The starting design is a nanobody (VHH) set against a nucleotidyltransferase domain-containing protein from an unclassified Nitrospira, possibly just one domain of that protein.

Target sequence: MATPVTTTVDRARLTAIADRLRRDYGAARIILFGSAARDMVTAHSDIDLLVIAETRERFYERAASVLRTVRELSYGLPLAPIVLTAKELQARLDRGDQFMAEVVGTGVDL

Starting nanobody: QVQLVESGGGLVQPGRSLRLSCAASGYDISEYFVAWYRQAPGKQRELVASITSSDRTNYADSVKGRFTISRDNGKNTVYLQMNSLKPEDTAVYYCNVGVSPYWGQGTQVTVSS

Computed backbone of the complex, before any changes:
């Protein structure tokens, strides 16, 4: 409970998760963003991932599929994946989504 | 795959100007969002300016009024005009289309007496 907010997620573990997503989910880009990317994780913080993958799943199904794909690597981590196709990411950027522009340019590529 | 090459950096005195170029090959840049980012030593990369496929622009507060992003579709190139340069603008500047995980070498801008 008195643990500092700097509980850093093991980068090697995050890299293994990203490798599994590339292999088994077909991810083309995996970006760590939010507080974890800035080493500002608290006990209540999510580990935010943007996953770019060519998937035919409906948007609301994708987070669960990502979490299933990496279950044994991610046990105990509060992963919060957002999954977009390359086309969907491009469309958001073209509509002026500044949050997404920040994520893709300043997040940590895994 | 889109390939983007940055150029136009250099060493300049405060108050001077530079124009950076982001030349694309393999893609028609007119169809893409393009952004300039910069990274100073020991800092995270930060968004500087962006231009959409419909030529809407956005700027970081720190550069607004001094920097202008533009596109020349005939040359398949995006520019960043940097006026009134300050020492805090010193960084490596990169351009990217957002869908690519690959970054070029960037172009160094150094603003110093």

All structures and binding outcomes here come from computational prediction, and none has been measured. Numbering runs sequentially along each chain and follows no antibody scheme.

The nanobody lies mainly against the target's helices between A86 and T106. In CDR1, Y32 rests on target Q90, and F33 on target L93 and A101. In CDR2, T52 and S53 meet target D94, R56 hydrogen-bonds to the backbone of target R95, and N58 touches target Q98. In CDR3, V99 sits against target A86 and L89, while G98 and P101 reach the target's strand residue R29. Framework residues Y37, R45 and W103 gather around target G105, and Q44 touches target R38.

Each mutant is built on the current lead, initially this design, and compared with it. Substitutions are always in the nanobody.

## S53Y

S53Y is predicted to weaken affinity for the target. The CDR2 serine hydrogen-bonds to target D94 through both backbone and side chain, whereas the tyrosine mutant cannot be placed reliably. The ring is probably too bulky here, and it is not kept.

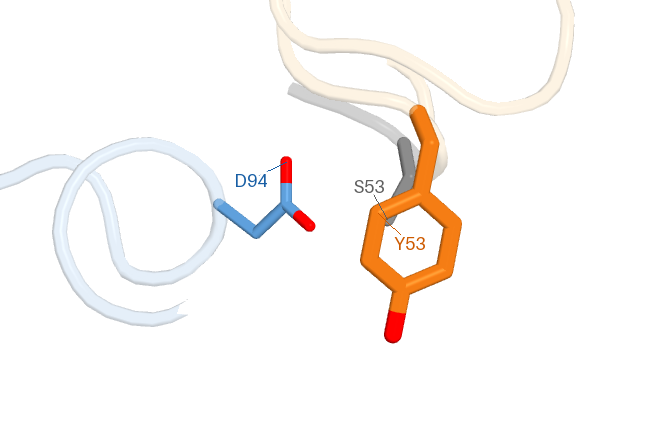
S53Y beside target D94, with the old side chain in gray, the new one in orange and target residues in blue. Here and below, any dashes link polar atoms that lie close in one sampled model; the text goes by what most predictions agree on, which may be fewer bonds.

## S50D and G98V

The expectation is that S50D with G98V weakens binding. S50 in CDR2 only grazes target Q98, while the backbone of G98 in CDR3 hydrogen-bonds to target R29. The mutant's position on the target is uncertain. Either the new charge or the added bulk could be responsible, and both are dropped.

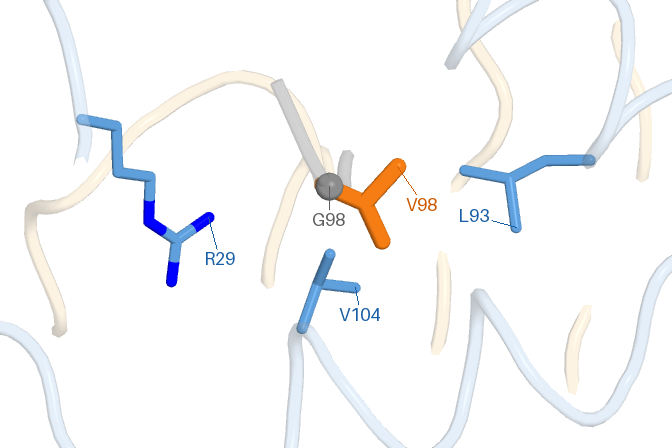
G98V with target R29, L93 and V104.

## S53D

Following S53D, modelled binding is about the same. Serine's hydrogen bonds to target D94 give way to simple contact, with two negative charges close together. That looks unfavorable, so the contacts do not explain the neutral result. The lead keeps serine.

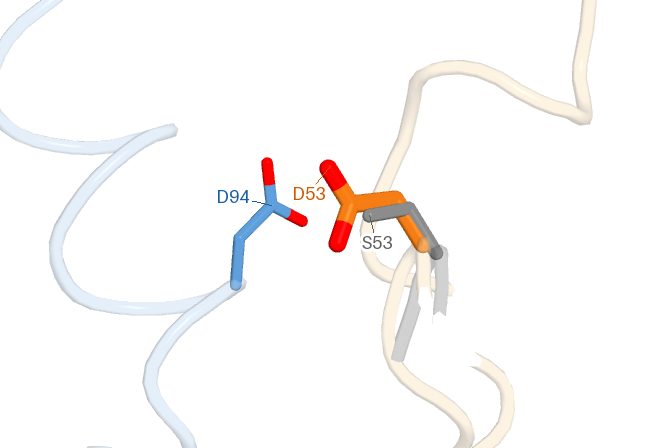
S53D next to target D94.

## F33I

F33I lowers predicted affinity. The CDR1 phenylalanine covers target L93 and A101, and with isoleucine no dependable binding arrangement emerges. Both side chains are hydrophobic, which suggests that this patch needs the ring's reach or flat shape. F33 stays.

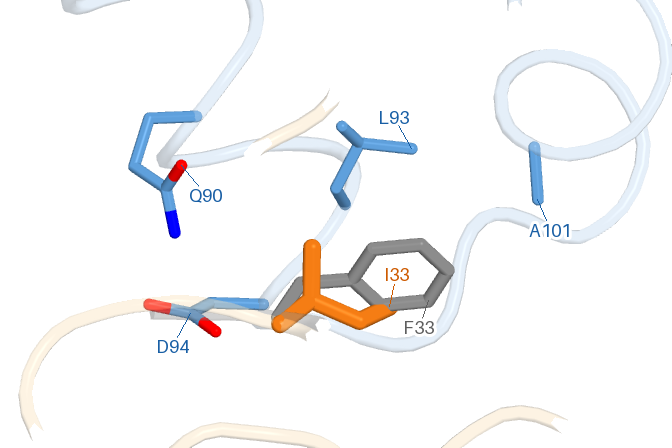
F33I laid onto the earlier design's pose, with target Q90, L93, D94 and A101.

## S100T

S100T is expected to leave binding essentially unchanged. Serine and threonine both just brush target R29 from CDR3, so the extra methyl group appears to have little to do. It is not carried forward.

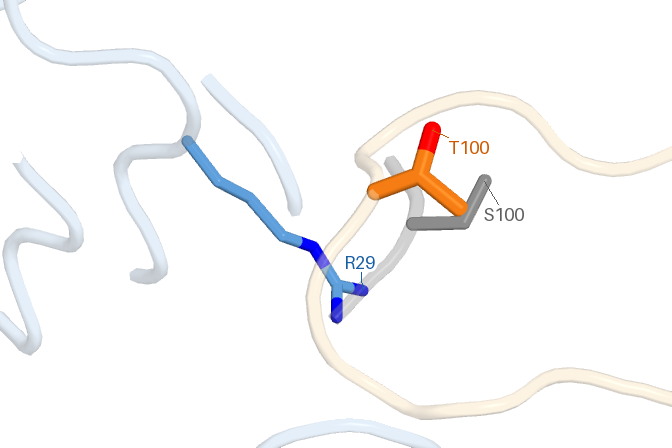
S100T near target R29.

## P101Q

After P101Q, computed binding is much as before. Glutamine lies against target R29 as proline does, suggesting that this CDR3 contact does not depend on proline's rigid ring. The lead is unchanged.

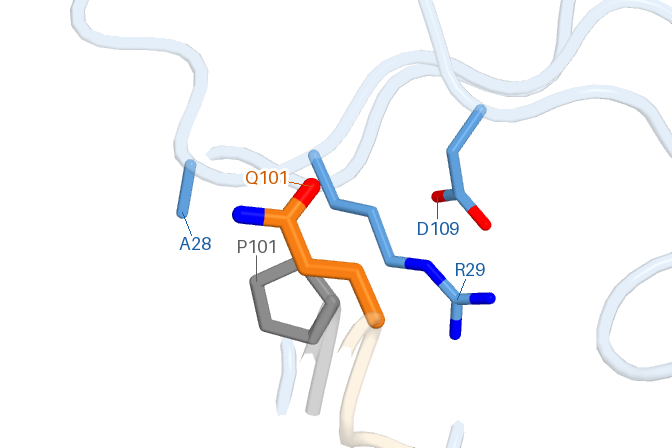
P101Q with target A28, R29 and D109.

## T52S

T52S improves predicted affinity. Both residues sit against target D94, and the mutant loses the packing of nanobody N58 on target Q98, so the contacts offer no obvious reason for the gain. Removing a methyl group may let CDR2 settle more comfortably. This mutant becomes the current lead.

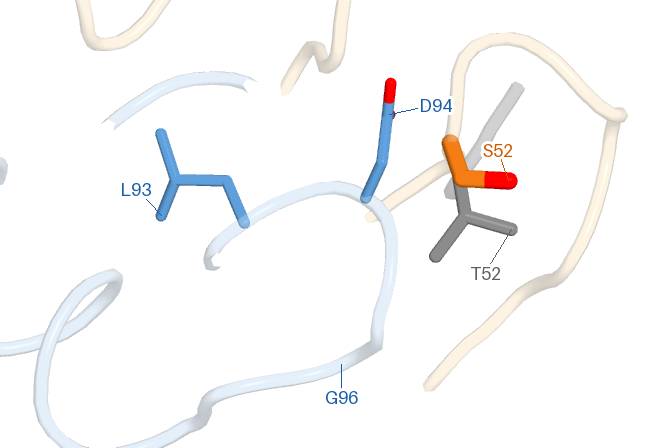
T52S with target L93, D94 and G96.

## G98R

The prediction is that G98R weakens binding greatly. Glycine offers its backbone to target R29, while the arginine mutant finds no well-defined placement. A long, positive side chain could crowd the site and repel R29. It is discarded.

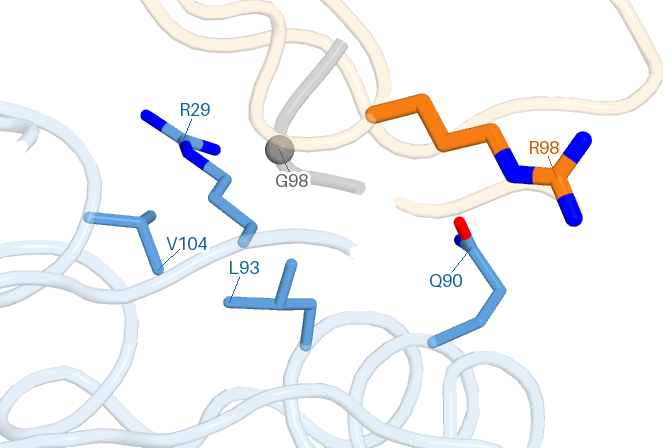
G98R with target R29, Q90, L93 and V104.

## P101L

Following P101L, modelled binding is reduced. Leucine still touches target R29, and framework L47 gains contact with target E102, but the lead's hydrogen bond from the S100 backbone to target R29 disappears. Since glutamine was tolerated, leucine's branched, nonpolar side chain may be what unsettles the loop. Proline stays.

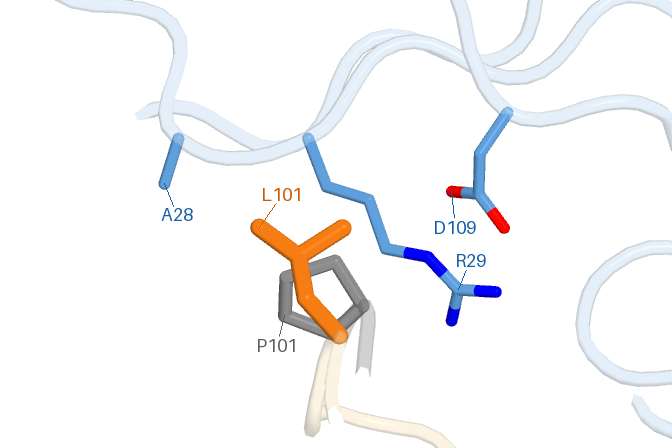
P101L with target A28, R29 and D109.

## N58S

N58S leaves predicted affinity about where it is. In the current lead this CDR2 asparagine hardly reaches target Q98, and serine does no more. So marginal a contact probably matters little, and the lead keeps asparagine.

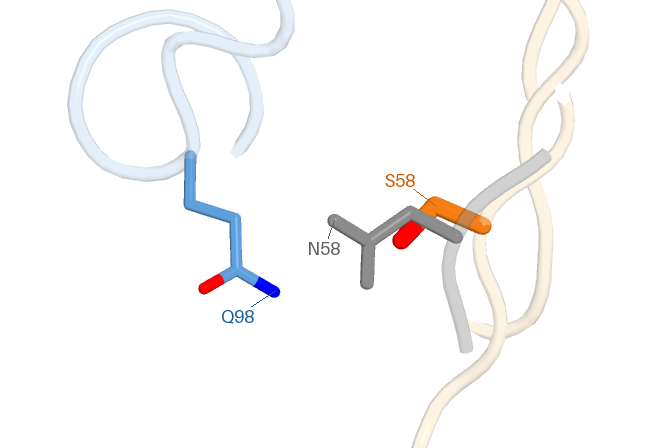
N58S near target Q98.

## S53T

S53T is expected to make little difference to binding. Threonine retains a hydroxyl and both hydrogen bonds to target D94, and also packs against it, while framework Y37 picks up target T106. The extra contacts bring no evident benefit, and the substitution is not adopted.

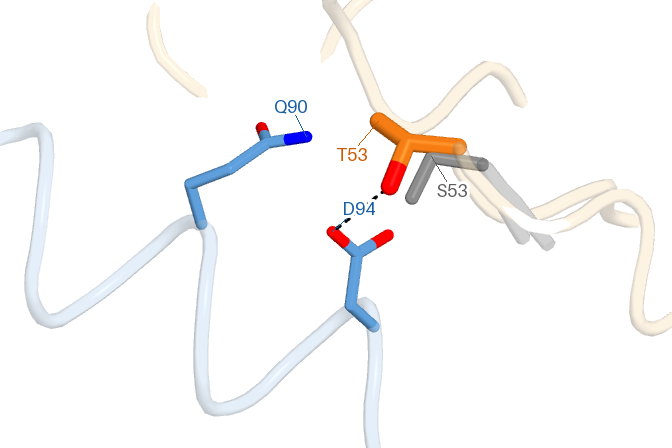
S53T with target Q90 and D94.

## D28T and S52T

With D28T and S52T, computed binding is reduced. Position 28 in CDR1 has no lasting contact with the target in either form, and position 52 stays against target D94. The returning threonine is the likelier cause, since it undoes an earlier gain, but this pair does not isolate it. Neither is kept.

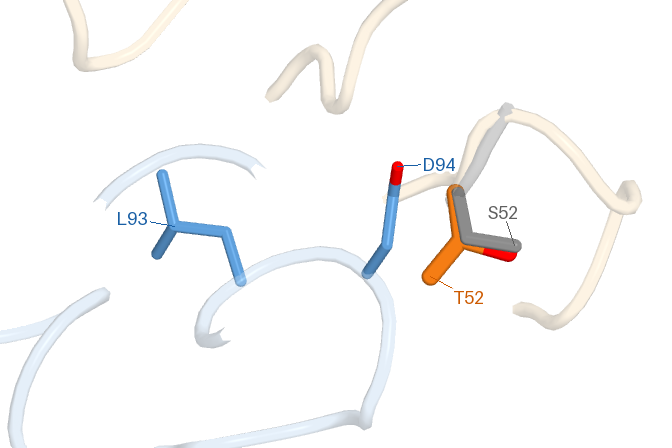
S52T with target L93 and D94.

## G98N

G98N sharply lowers predicted affinity. In place of glycine's backbone bond to target R29 there is no trustworthy model of the complex. Asparagine is neutral, so charge cannot account for every loss here. More likely the site lacks room, or the loop needs a backbone shape that favors glycine. G98 stays.

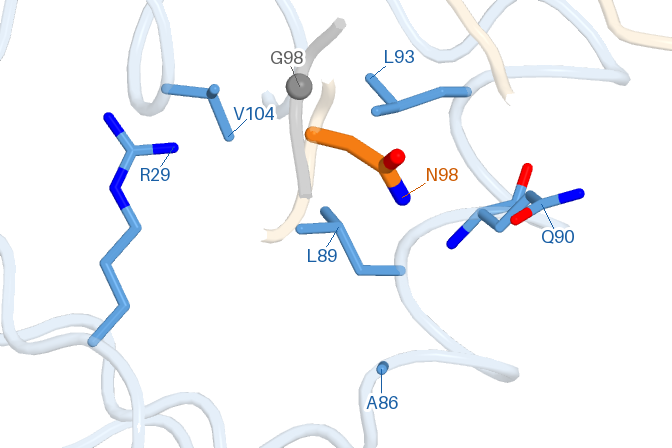
G98N with target R29, A86, L89, Q90, L93 and V104.

## V99A

The expectation is that V99A weakens binding severely. In the current lead, valine fits against target L89 and Q90, and with alanine the nanobody's placement becomes unclear. Losing two methyl groups probably removes packing that anchors CDR3 to the helix. Valine is retained.

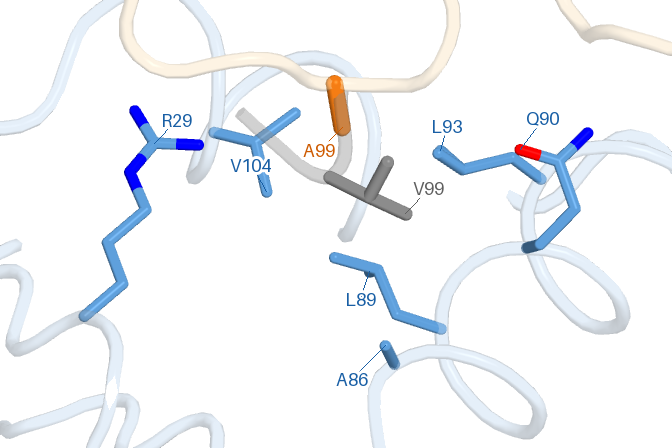
V99A with target R29, A86, L89, Q90, L93 and V104.

## Y32R and S100N

Following Y32R and S100N, modelled binding is enhanced. Y32 only skims target Q90 in the lead, whereas arginine forms a salt bridge with target D94. Position 100 gives up its backbone hydrogen bond to target R29 and now makes only faint contact.

The interface also rearranges. Nanobody S52 and S53 lose their earlier packing and hydrogen bonds with target D94, while the F33 backbone gains a hydrogen bond to it. Framework Y37 and L47 gain contacts with target T106 and E102, respectively. The salt bridge is a plausible source of the improvement, though neither substitution is tested alone. Both enter the current lead.

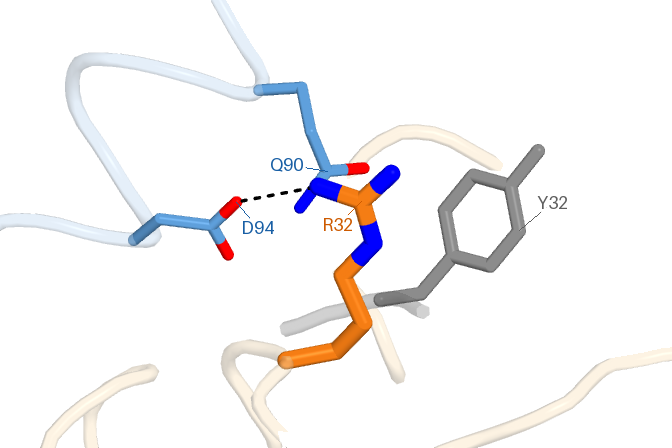
Y32R with target Q90 and D94.

## F33N

F33N causes a large drop in predicted affinity. Asparagine keeps the backbone bond to target D94 and still touches target L93, but no longer reaches target A101. Nanobody G98 also loses its hydrogen bond to target R29. As with isoleucine, a smaller side chain seems unable to cover this hydrophobic patch, and phenylalanine stays.

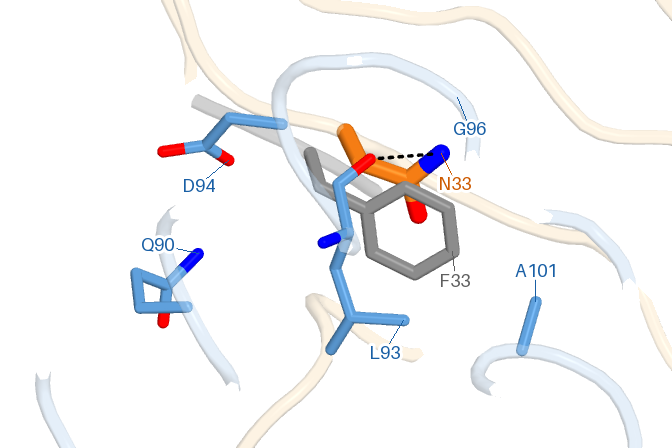
F33N with target Q90, L93, D94, G96 and A101.

## S53D in the R32 background

This time S53D is expected to strengthen binding. In the current lead, S53 packs on target D94 and makes two hydrogen bonds to its backbone. Aspartate keeps the packing and the backbone-to-backbone bond but loses the other, so the contacts alone do not explain the gain.

The same substitution was neutral in the starting design. It may suit this background because serine no longer bonds to the side chain of target D94, and R32 now supplies a positive charge nearby. The mutant becomes the current lead.

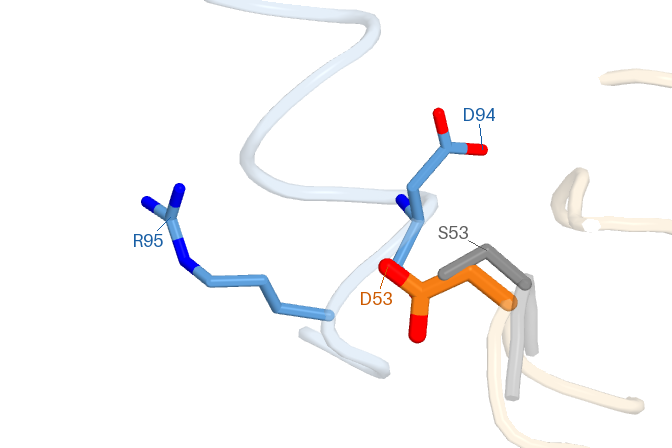
S53D with target D94 and R95.

## The resulting design

The best design overall carries Y32R, T52S, S53D and S100N. It is predicted to bind far better than the starting nanobody, and its interface is modelled with confidence.

Final nanobody: QVQLVESGGGLVQPGRSLRLSCAASGYDISERFVAWYRQAPGKQRELVASISDSDRTNYADSVKGRFTISRDNGKNTVYLQMNSLKPEDTAVYYCNVGVNPYWGQGTQVTVSS

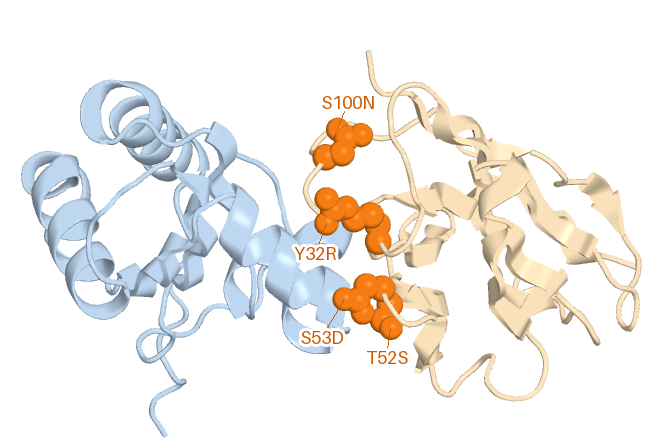
The whole final complex, with the target in pale blue, the nanobody in pale orange and side chains that differ from the start as orange spheres.

## What the target wants

The predictions favor an aromatic ring at nanobody position 33 over target L93 and A101, valine at 99 against target L89 and Q90, and glycine at 98 with its backbone bonded to target R29. Shrinking F33 or V99, or adding a side chain at G98, is best avoided.

Around target D94, they favor serine over threonine at nanobody position 52 and a salt-bridging arginine at 32, the latter tested only alongside N100. Position 53 accepts small polar residues but not tyrosine, and aspartate helps only in the later background containing R32.

Nanobody positions 58 and 100 appear more forgiving, and 101 tolerates glutamine but fares worse with leucine. Nanobody Y37, R45 and R56 hydrogen-bond to the target backbone at A101, G105 and R95, respectively, and W103 rests on target G105. These contacts appear in both the starting and final models, but no mutant tests them.